The target is the probable transcription termination protein NusA from unclassified Halobacteriales, and the sequence may be one domain of it. Every structure and every binding effect described here is computed rather than measured, and any of them could be mistaken.

Target, numbered sequentially from its first residue: MIRLSDEARQLIGFIETESGATVRDCLVGDERVVFVVAPGEMADAIGPQGKTVARIEERVNKRVELVEDADDPDIFVANALRPAAVYDVTVRDREGDTVAYAEVNTADFGAAIGRDGQNIQTATELADRHFDIDGIELAPEPESLLDAVTEARASRSSPRARSCANSLGGRSSP

Starting binder, a nanobody, numbered the same way: QVQLQESGGGLVQAGGSLRLSCAASGNTFSSYNRGWYRQAPGKEREFVAAILTSGNADYADSVKGRFTISRDNAKNTVYLQMNSLKPEDTAVYYCASLFTKYWGQGTQVTVSS

The two are predicted to dock like this:
């Protein structure tokens, strides 16, 4: 169960009133606020040319970041790593840890990490809060023949990889 | 659990240098990304530097040009070379995978004016 502070509840109320978007979680930090927005409502929360986000930033006197919610942990992790292009996410248990492996174009590693590391830090905290994921590993896109073969077999038996492609700008068909 | 051991912290004068080391036990994460983070008293933990399996490095704006991250995969060790240190670099420095919620005890760096 996600517990919200009084401050987080007030900020959720504010952004929902300003944007019309449904907000499902809020992380309040010293320098930024992160909102988890209901699926399909990111455009509402952002507003035309980002003006809704800008109004919220002015009110809270902090940077505002938005993450699109999802019921599938693979999709959620991919959403949390935007704007990086995430090709696939695989959740594995290793030595008592639950780890999400995100396959990202090497040119997008900087975007996945974010300015001052804030994107990867946010993604990791949210993955823990929402899915008990202990960490996120960034891996290069599937140019590793062994990893690519393993992931291709898993994707054929699971719709997980195809759903993640939606946040990366489209689903590829075989 | 990944076990990471930070070392190399200490007291140094402003303008000085330190080299931090991060040794990983086990080899499960030796092929994955590593990062340095720091936390000053009363502040949120902040990202300092990362080195990816590709060899690419990324840095926080506040340390660009002064800090260099590197890795020795044979020793499963990541280094942070800190030059031109400033009092605002004073913090506990943590080594971590970029993707983990787990943090060790860190190593204290104190920069005196």
């Amino acid at each position: 169960m996600i517990r919200l502070s009084d401050e987080a509840r007030q900020l959720i109320g504010f952004i929902e009133t300003e944007s019309g978007a449904t907000v499902r979680d809020c992380l309040v930090g010293d320098e930024r606020v992160v909102f988890v927005v209901a699926p399909g409502e990111m455009a509402d929360a952002i507003g035309p040319q980002g003006k809704t986000v800008a109004r919220i930033e002015e009110r809270v006197n902090k940077r505002v970041e938005l993450v699109e919610d999802a019921d599938d942990p693979d999709i959620f992790v991919a959403n949390a790593l935007r704007p990086a292009a995430v090709y696939d996410v695989t959740v594995r248990d290793r030595e008592g840890d639950t780890v999400a492996y995100a396959e990202v174009n090497t040119a997008d590693f900087g975007a996945a990490i974010g300015r001052d590391g804030q994107n990867i830090q946010t993604a990791t905290e949210l993955a823990d809060r929402h899915f008990d994921i202990d960490g996120i590993e960034l891996a290069p896109e599937p140019e590793s023949l062994l990893d690519a073969v393993t992931e291709a077999r898993a994707s054929r038996s699971s719709p997980r990889a195809r759903s993640c492609a939606n946040s990366l700008g489209g689903r590829s068909s075989p | 659990q990944v076990q990471l051991q930070e070392s190399g912290g200490g007291l140094v004068q402003a303008g000085g240098s330190l080299r931090l080391s991060c040794a990983a036990s086990g080899n499960t994460f030796s092929s994955y990304n590593r990062g340095w983070y720091r936390q000053a008293p009363g502040k949120e933990r902040e990202f300092v530097a990362a080195i990816l399996t590709s060899g690419n490095a990324d840095y926080a704006d506040s340390v660009k040009g002064r800090f260099t991250i590197s890795r020795d995969n044979a020793k499963n060790t990541v280094y942070l070379q800190m030059n031109s240190l400033k009092p605002e670099d004073t913090a506990v420095y943590y080594c971590a995978s970029l993707f983990t919620k787990y943090w060790g005890q860190g190593t204290q760096v104190t920069v005196s004016s």

### Asn33Arg/Leu98Val/Tyr102Ser

Each mutant is built on the best design so far, which at first is the starting nanobody. Suppose Asn33 in CDR1 becomes arginine, while in CDR3 Leu98 becomes valine and Tyr102 becomes serine. Does binding improve?

This mutant is predicted to be damaging, so the starting design stays. The contacts cannot say why: neither the old binder nor the new one is placed with any confidence on the target. Nor can the result be pinned on one of the three replacements, since they are made together.

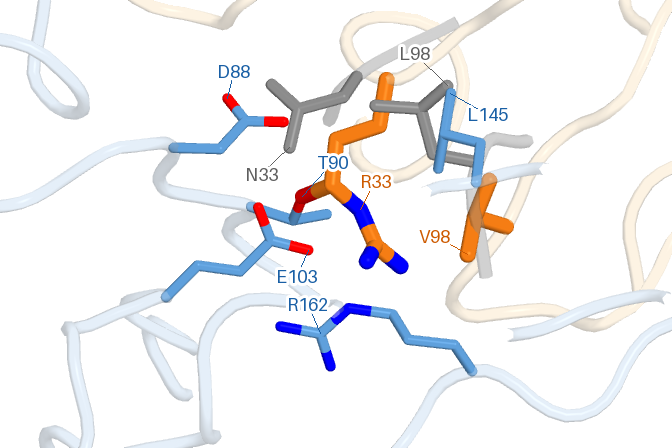
Close-up of Leu98Val and Asn33Arg, with the old side chains gray, the new ones orange and target residues Asp88, Thr90, Glu103, Leu145 and Arg162 blue; the old binder is laid onto the new pose. Here and below, any dashes link polar atoms that lie close in one sampled model; the text counts only contacts that most of the models share.

### Phe29Leu/Leu52Arg/Thr100Arg

Now take one residue from each CDR: Phe29 in CDR1 becomes leucine, Leu52 in CDR2 becomes arginine and Thr100 in CDR3 becomes arginine. What do an apolar trim and two added positive charges do?

The mutant scores below the starting design, which is kept again. No reliable placement exists before or after the change, so there are no trustworthy contacts to compare. The three effects remain tangled.

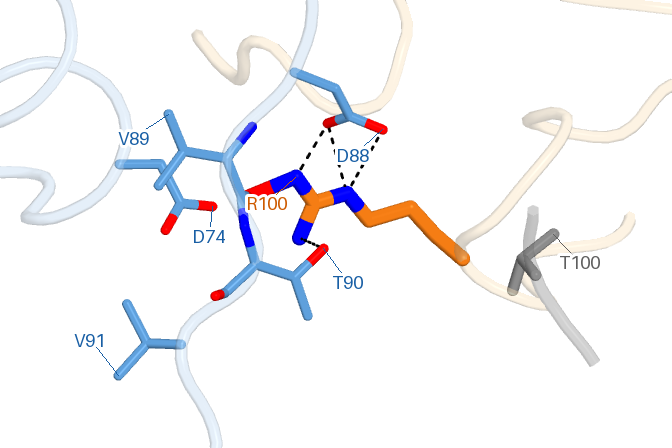
Close-up of Thr100Arg with target residues Asp74, Asp88, Val89, Thr90 and Val91, the old binder laid onto the new pose.

### Tyr102Arg

Tyr102 lies near the end of CDR3. How does the binder fare if this aromatic residue becomes a long, positively charged arginine?

The replacement is predicted to be advantageous, and the mutant becomes the best design so far. Tyrosine has no dependable contacts to compare with, but Arg102 does: its side chain hydrogen-bonds to the backbone of the target's Gly96, and it both packs against Asp97 and forms a salt bridge with it. The likely reason is charge, a positive side chain meeting an acidic target residue.

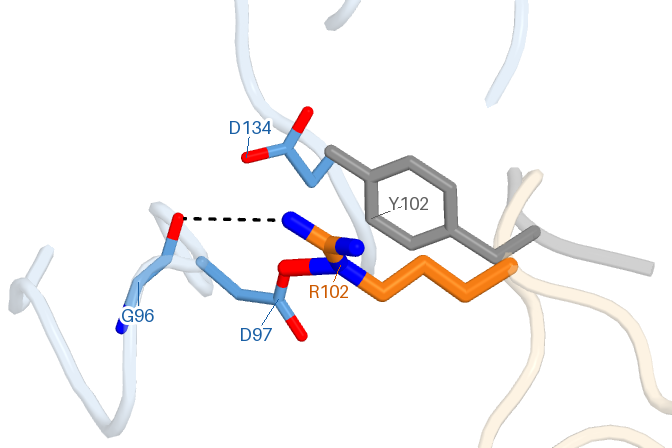
Close-up of Tyr102Arg with target residues Gly96, Asp97 and Asp134.

### Asp58Asn

Asp58 sits in CDR2. Asparagine has nearly the same shape but no charge. Does so small a change matter?

It does: the calculation favors the mutant, which is carried forward. Residue 58 packs against the target's Ile113 both before and after, so the contact itself hardly explains the gain. Perhaps a neutral side chain is easier to bury beside an apolar isoleucine than a charged one. Elsewhere, the binder's Tyr32 picks up a hydrogen bond to the target's Glu95.

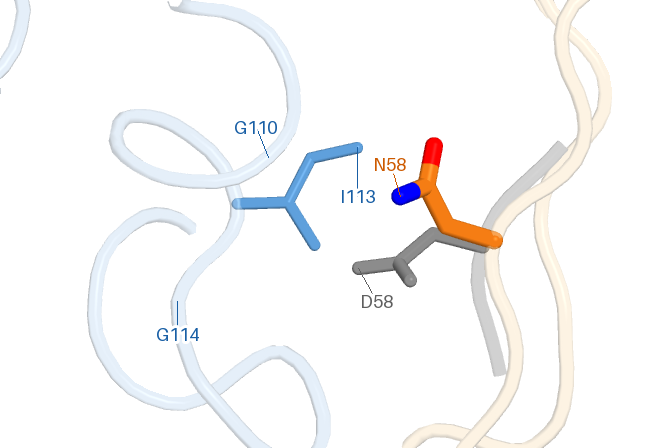
Close-up of Asp58Asn with target residues Gly110, Ile113 and Gly114.

### Thr28Ser/Arg34Tyr/Thr53Pro/Leu98Met

Four replacements come together here: Thr28 to serine and Arg34 to tyrosine in CDR1, Thr53 to proline in CDR2, and Leu98 to methionine in CDR3. Is the combination worth keeping?

Yes, by a wide margin: the mutant scores far above its parent and becomes the best design so far. The clearest change is at position 98. Leu98 only brushes the target's Ile136 and Glu137, whereas Met98 packs against Arg94, Asp97, Val99, Asp134 and Gly135. Nearby, the binder's Ser97 gains hydrogen bonds to Arg94 through both its backbone and its side chain, and Gln1 pairs with Glu95, backbone to backbone. Positions 28, 34 and 53 make no lasting contact once changed. Methionine's long, flexible chain may suit this surface, but the four replacements are not separated, so it cannot claim the whole gain.

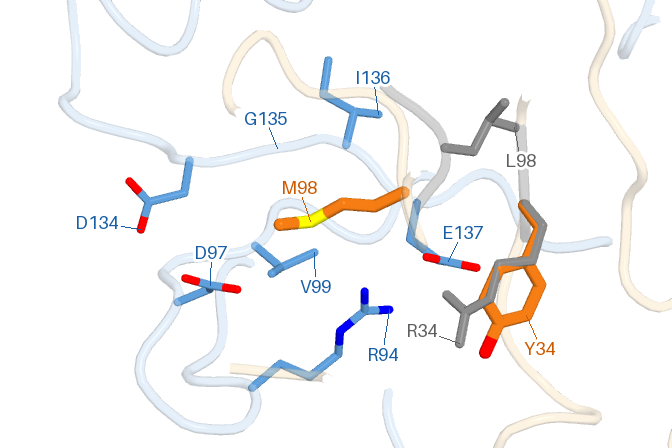
Close-up of Leu98Met and Arg34Tyr with target residues Arg94, Asp97, Val99, Asp134, Gly135, Ile136 and Glu137.

### Met98Asp

What if Met98, in CDR3, becomes aspartate, which is shorter and negatively charged?

The replacement is predicted to be severely damaging, and the methionine stays. Met98 packs against Arg94, Asp97, Val99, Asp134 and Gly135 of the target; with Asp98 the model no longer places the binder reliably. A probable reason is charge, since two of those neighbors, Asp97 and Asp134, are themselves acidic.

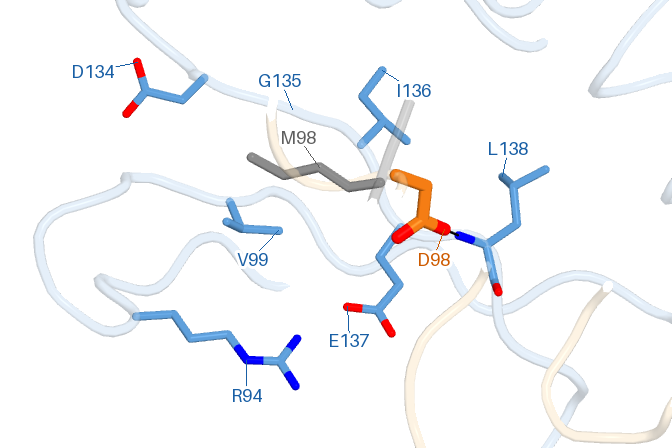
Close-up of Met98Asp with target residues Arg94, Val99, Asp134, Gly135, Ile136, Glu137 and Leu138.

### Ser97Thr

Ser97, the first CDR3 position examined on this side of Met98, becomes threonine. The hydroxyl is kept and one methyl group is added. Is that harmless?

It is not: the calculation disfavors the mutant, and serine is retained. Ser97 hydrogen-bonds to the target's Arg94 through backbone and side chain alike, while Thr97 merely grazes Glu137. Other contacts go too, including the hydrogen bonds from Gln1 and Tyr32 to Glu95 and the packing of Met98 on Asp134. Since the hydroxyl is still there, the extra bulk is the likelier culprit.

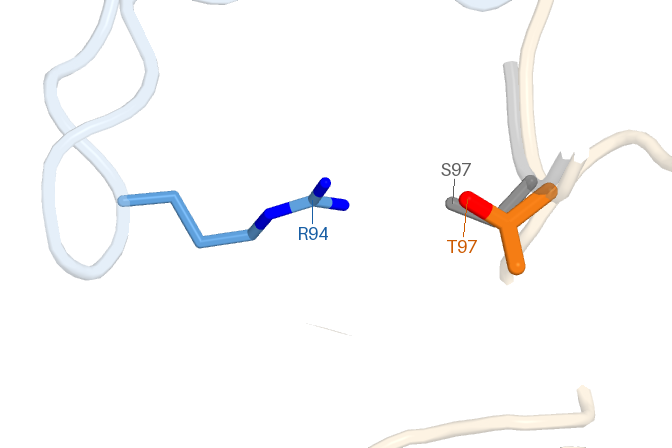
Close-up of Ser97Thr with target residue Arg94.

### Leu52Phe

Leu52 belongs to CDR2. Does a larger, aromatic phenylalanine do better in its place?

It makes practically no difference. The replacement is tolerated but brings no gain, so leucine stays in the best design so far. Leu52 packs on the target's Phe109; Phe52 keeps that contact and adds Ile113 and Leu138, and the backbone of the binder's Arg45 gains a hydrogen bond to Gln121. Both side chains are apolar, which may be why either is accepted, but the contacts do not explain why the additional ones count for so little.

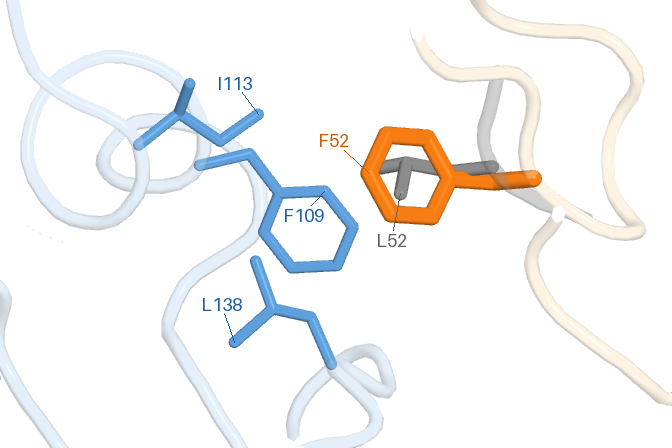
Close-up of Leu52Phe with target residues Phe109, Ile113 and Leu138.

### Ser31Thr/Ser54Gly/Arg102Gln

Next, Ser31 in CDR1 becomes threonine, Ser54 in CDR2 becomes glycine, and Arg102 in CDR3 becomes glutamine, giving up its charge. Does the trade pay?

The mutant scores above its parent and is carried forward. Arg102 has salt bridges with the target's Asp97 and Asp134 and packs on the latter; Gln102 keeps the packing on Asp134 and hydrogen-bonds to it instead. Residue 31 touches Glu137 only lightly either way, and residue 54 has no steady contact. Elsewhere, Pro53 now packs on Pro140 and Asn56 on Phe109. Glutamine is still polar enough to satisfy an aspartate, which may be why losing the charge is bearable, but which replacement brings the gain is unresolved.

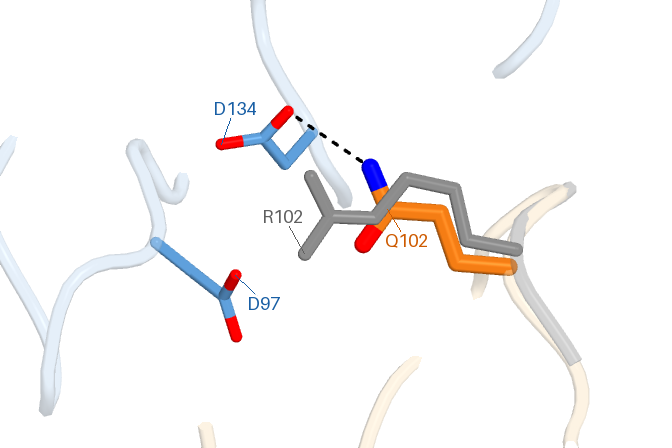
Close-up of Arg102Gln with target residues Asp97 and Asp134.

### Met98Leu

Methionine and leucine are both apolar and similar in size. Can leucine stand in for Met98 in CDR3?

The calculation says no, and strongly: the mutant falls far below the best design so far, which is unchanged. Met98's contacts with Arg94, Asp97, Val99, Asp134 and Gly135 all disappear, and Leu98 packs on Ile113 instead as the whole binder shifts. Phe99 gains Gly135 and Glu137, but Gln1 loses its backbone pairing with Glu95, Asn33 its packing on Leu138, and Pro53 its packing on Pro140. Leucine's branched, shorter chain probably cannot cover the surface that methionine's slim one does.

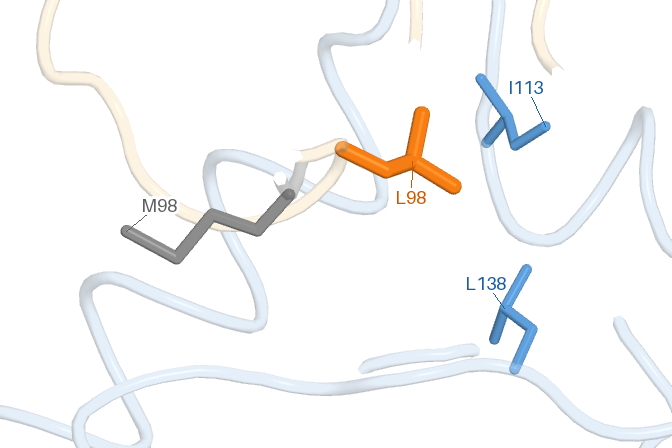
Close-up of Met98Leu with target residues Ile113 and Leu138, the old binder laid onto the new pose.

### Leu52Glu

In CDR2, Leu52 becomes glutamate, exchanging an apolar side chain for a negatively charged one. What follows?

A large predicted loss follows, and leucine stays. Leu52 packs on the target's Phe109 and Leu138, whereas the glutamate mutant has no trustworthy placement at all. Putting a charge against two apolar side chains is the likely fault.

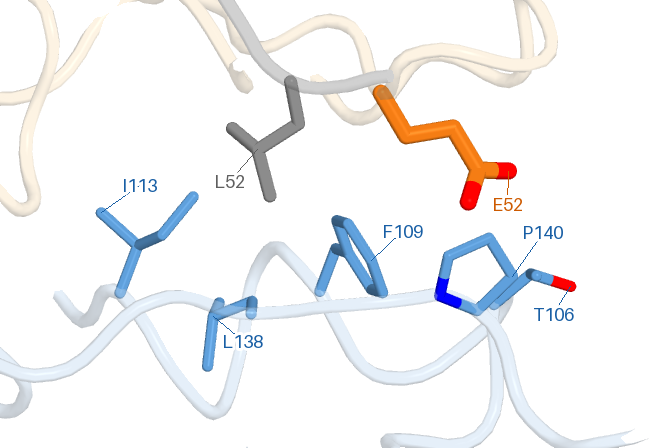
Close-up of Leu52Glu with target residues Thr106, Phe109, Ile113, Leu138 and Pro140.

### Tyr32Thr/Leu52Asp/Phe99Leu/Gln102Ala

This mutant changes all three CDRs: Tyr32 to threonine in CDR1, Leu52 to aspartate in CDR2, and Phe99 to leucine and Gln102 to alanine in CDR3. Can the interface absorb it?

The combination is predicted to be heavily damaging and is dropped. Before the change, Tyr32 packs on Arg94, Leu52 on Phe109 and Leu138, and Gln102 packs on and hydrogen-bonds to Asp134. Phe99 packs on Ile113, Ile120, Ile136 and Leu138, and pairs with Ile136 backbone to backbone. Afterward the model finds no dependable arrangement. Smaller or charged side chains probably fill these places poorly, though the blame cannot be divided among the four.

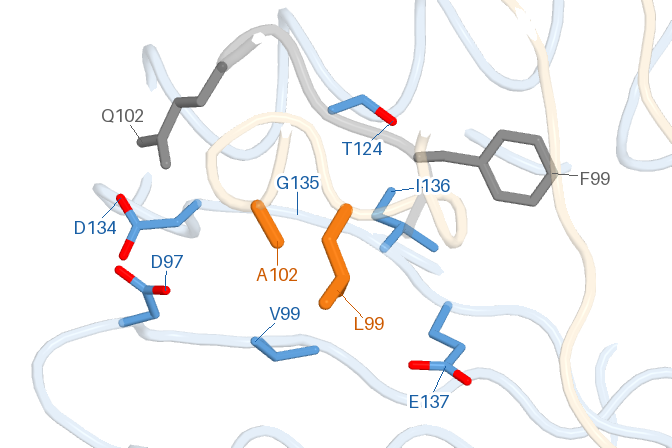
Close-up of Phe99Leu and Gln102Ala with target residues Asp97, Val99, Thr124, Asp134, Gly135, Ile136 and Glu137.

### Tyr32Arg/Ser97Glu/Lys101Trp

Here Tyr32 in CDR1 becomes arginine, and in CDR3 Ser97 becomes glutamate and Lys101 becomes tryptophan. Do new charges and a big aromatic ring help?

The mutant scores far below the best design so far, which remains in place. The binder sits differently. Arg32 only skims Asp97 where Tyr32 packed on Arg94, and Glu97 holds nothing steadily where Ser97 hydrogen-bonded to Arg94. Lys101 gives up its salt bridges with Glu125 and Asp128; Trp101 packs on Ile113, Ile120 and Leu138 instead, and its side chain hydrogen-bonds to the backbone of Ile136. Losing the positive charge opposite two acidic residues may contribute, but the three replacements are not told apart.

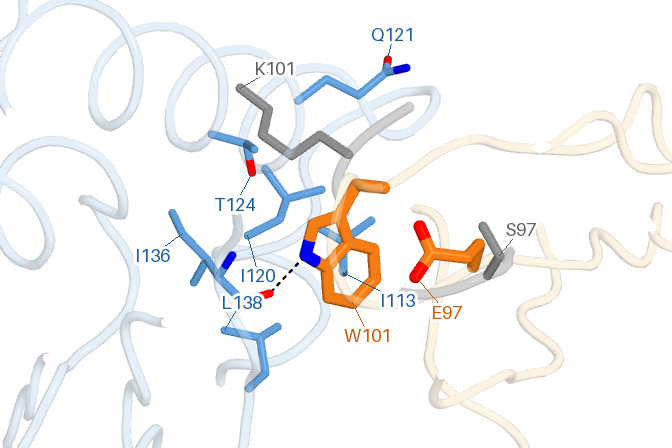
Close-up of Lys101Trp and Ser97Glu with target residues Ile113, Ile120, Gln121, Thr124, Ile136 and Leu138, the old binder laid onto the new pose.

### Thr100Pro

Thr100 is in the middle of CDR3. What happens when it becomes proline, which is rigid and has no hydroxyl?

The replacement is strongly disfavored by the calculation, so threonine stays. Thr100's side chain hydrogen-bonds to the backbone of the target's Asp134; Pro100 has only slight contact with Gln121 and Thr124. Glu44 also loses its packing on Asp30, Phe47 on Ile113 and Pro53 on Pro140. The missing hydroxyl plausibly accounts for the lost hydrogen bond.

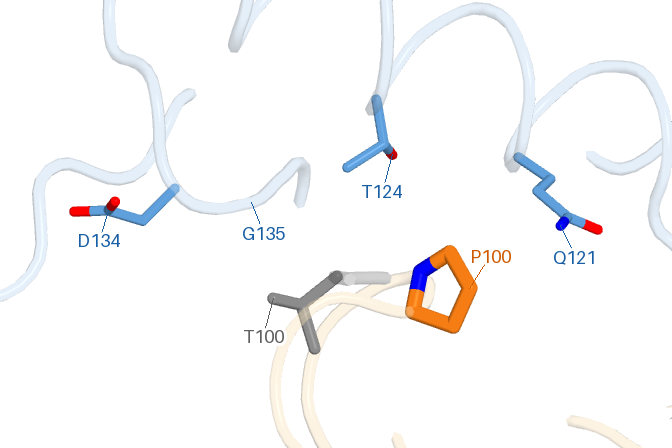
Close-up of Thr100Pro with target residues Gln121, Thr124, Asp134 and Gly135.

### Thr31Ser/Leu52Thr/Gln102Tyr

Consider Thr31 in CDR1 returned to serine, Leu52 in CDR2 made threonine, and Gln102 in CDR3 returned to tyrosine. Does the binder hold up?

It is predicted to do far worse, and the best design so far stands. Thr31 has only a light touch on Glu137 to lose, but Leu52 packs on Phe109 and Leu138, and Gln102 packs on and hydrogen-bonds to Asp134. No reliable pose survives. A smaller, more polar residue at 52 probably covers the apolar patch less well, yet its share of the loss is unknown.

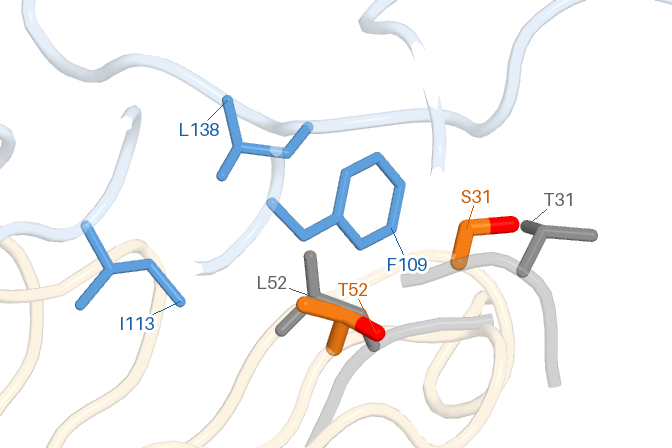
Close-up of Leu52Thr and Thr31Ser with target residues Phe109, Ile113 and Leu138.

### Tyr32Phe/Asn58Arg/Ser97Asn

Tyr32 in CDR1 loses its hydroxyl to become phenylalanine, Asn58 in CDR2 becomes arginine, and Ser97 in CDR3 becomes asparagine. Is this set accepted?

It is not; the predicted drop is large, and nothing is carried forward. The contacts at stake are Tyr32 packing on Arg94, Asn58 packing on Ile113, and Ser97's hydrogen bonds to Arg94. None is reliably replaced, because the mutant has no settled pose. Arginine's bulk and charge may suit Ile113 badly, but any of the three could be responsible.

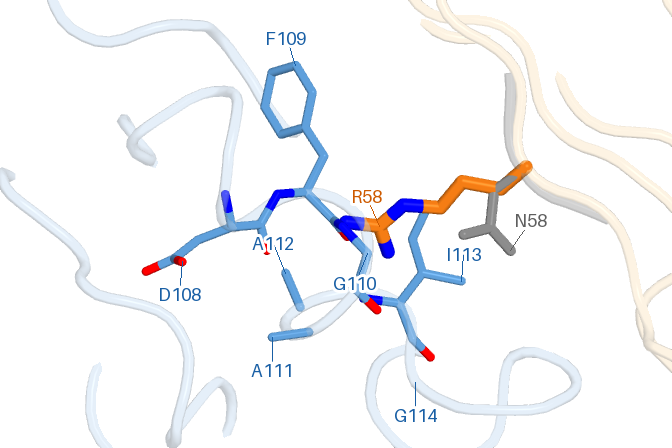
Close-up of Asn58Arg with target residues Asp108, Phe109, Gly110, Ala111, Ala112, Ile113 and Gly114, the variant laid onto the earlier design's pose.

### Ser97Asp

Ser97 in CDR3 becomes aspartate, a negative charge near the target's positive Arg94. Does opposite charge win out?

No: this replacement is predicted to be very damaging, and serine keeps its place. Ser97 hydrogen-bonds to Arg94 through backbone and side chain, while the aspartate mutant cannot be placed with confidence. Simple charge attraction would suggest the reverse, so the larger side chain may be what this spot refuses.

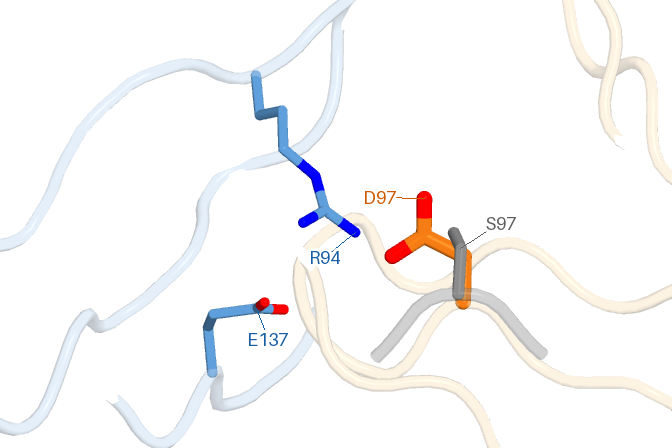
Close-up of Ser97Asp with target residues Arg94 and Glu137, the variant laid onto the earlier design's pose.

### Phe99Leu

Finally, Phe99 in CDR3 becomes leucine, still apolar but smaller and without the ring. Is being apolar enough?

Apparently not: the mutant scores far below the best design so far, and phenylalanine stays. Phe99 packs on Ile113, Ile120, Ile136 and Leu138 and pairs with Ile136 backbone to backbone; with leucine, no dependable pose remains. The ring's greater size probably matters for filling this apolar patch.

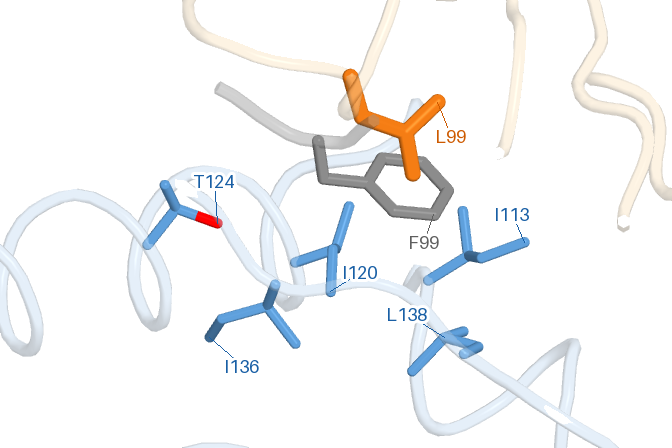
Close-up of Phe99Leu with target residues Ile113, Ile120, Thr124, Ile136 and Leu138.

### The best design overall

The best design overall is the Ser31Thr/Ser54Gly/Arg102Gln mutant, which also carries Asp58Asn and Thr28Ser/Arg34Tyr/Thr53Pro/Leu98Met. It is predicted to bind far better than the start.

Final binder: QVQLQESGGGLVQAGGSLRLSCAASGNSFSTYNYGWYRQAPGKEREFVAAILPGGNANYADSVKGRFTISRDNAKNTVYLQMNSLKPEDTAVYYCASMFTKQWGQGTQVTVSS

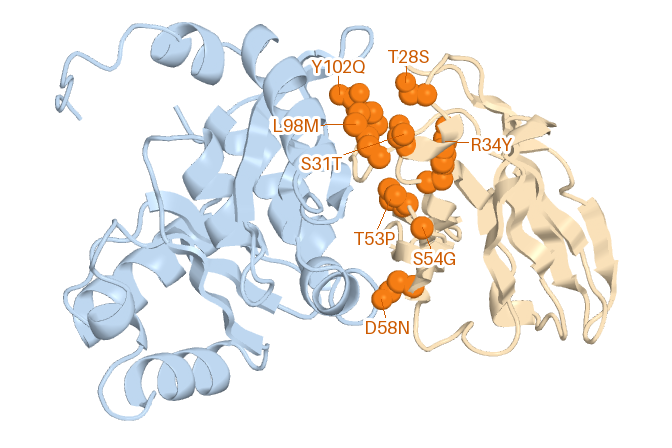
The whole final complex, with the target pale blue, the binder pale orange and the side chains that differ from the start as orange spheres.

### What this target wants from a binder

The predictions favor an apolar core flanked by polar contacts. At the core, Phe99 covers Ile113, Ile120, Ile136 and Leu138, and even leucine is a poor substitute. Position 52 wants a sizeable apolar side chain against Phe109 and Leu138: leucine and phenylalanine serve equally, and glutamate does not. Position 98 favors methionine over leucine or aspartate.

Around the core, position 97 favors small serine beside Arg94; threonine and aspartate both score lower. Thr100 is preferred to proline, and its hydroxyl reaches the backbone of Asp134. Position 102 faces Asp97 and Asp134, where arginine improves on tyrosine and glutamine also works, though glutamine is tested only in company. At 58, neutral asparagine beats aspartate. Lys101, opposite Glu125 and Asp128, and Tyr32, against Arg94, look useful, but they are changed only alongside other residues.

What to avoid, then, is acidic side chains at 52, 97 and 98, extra bulk at 97, and proline at 100.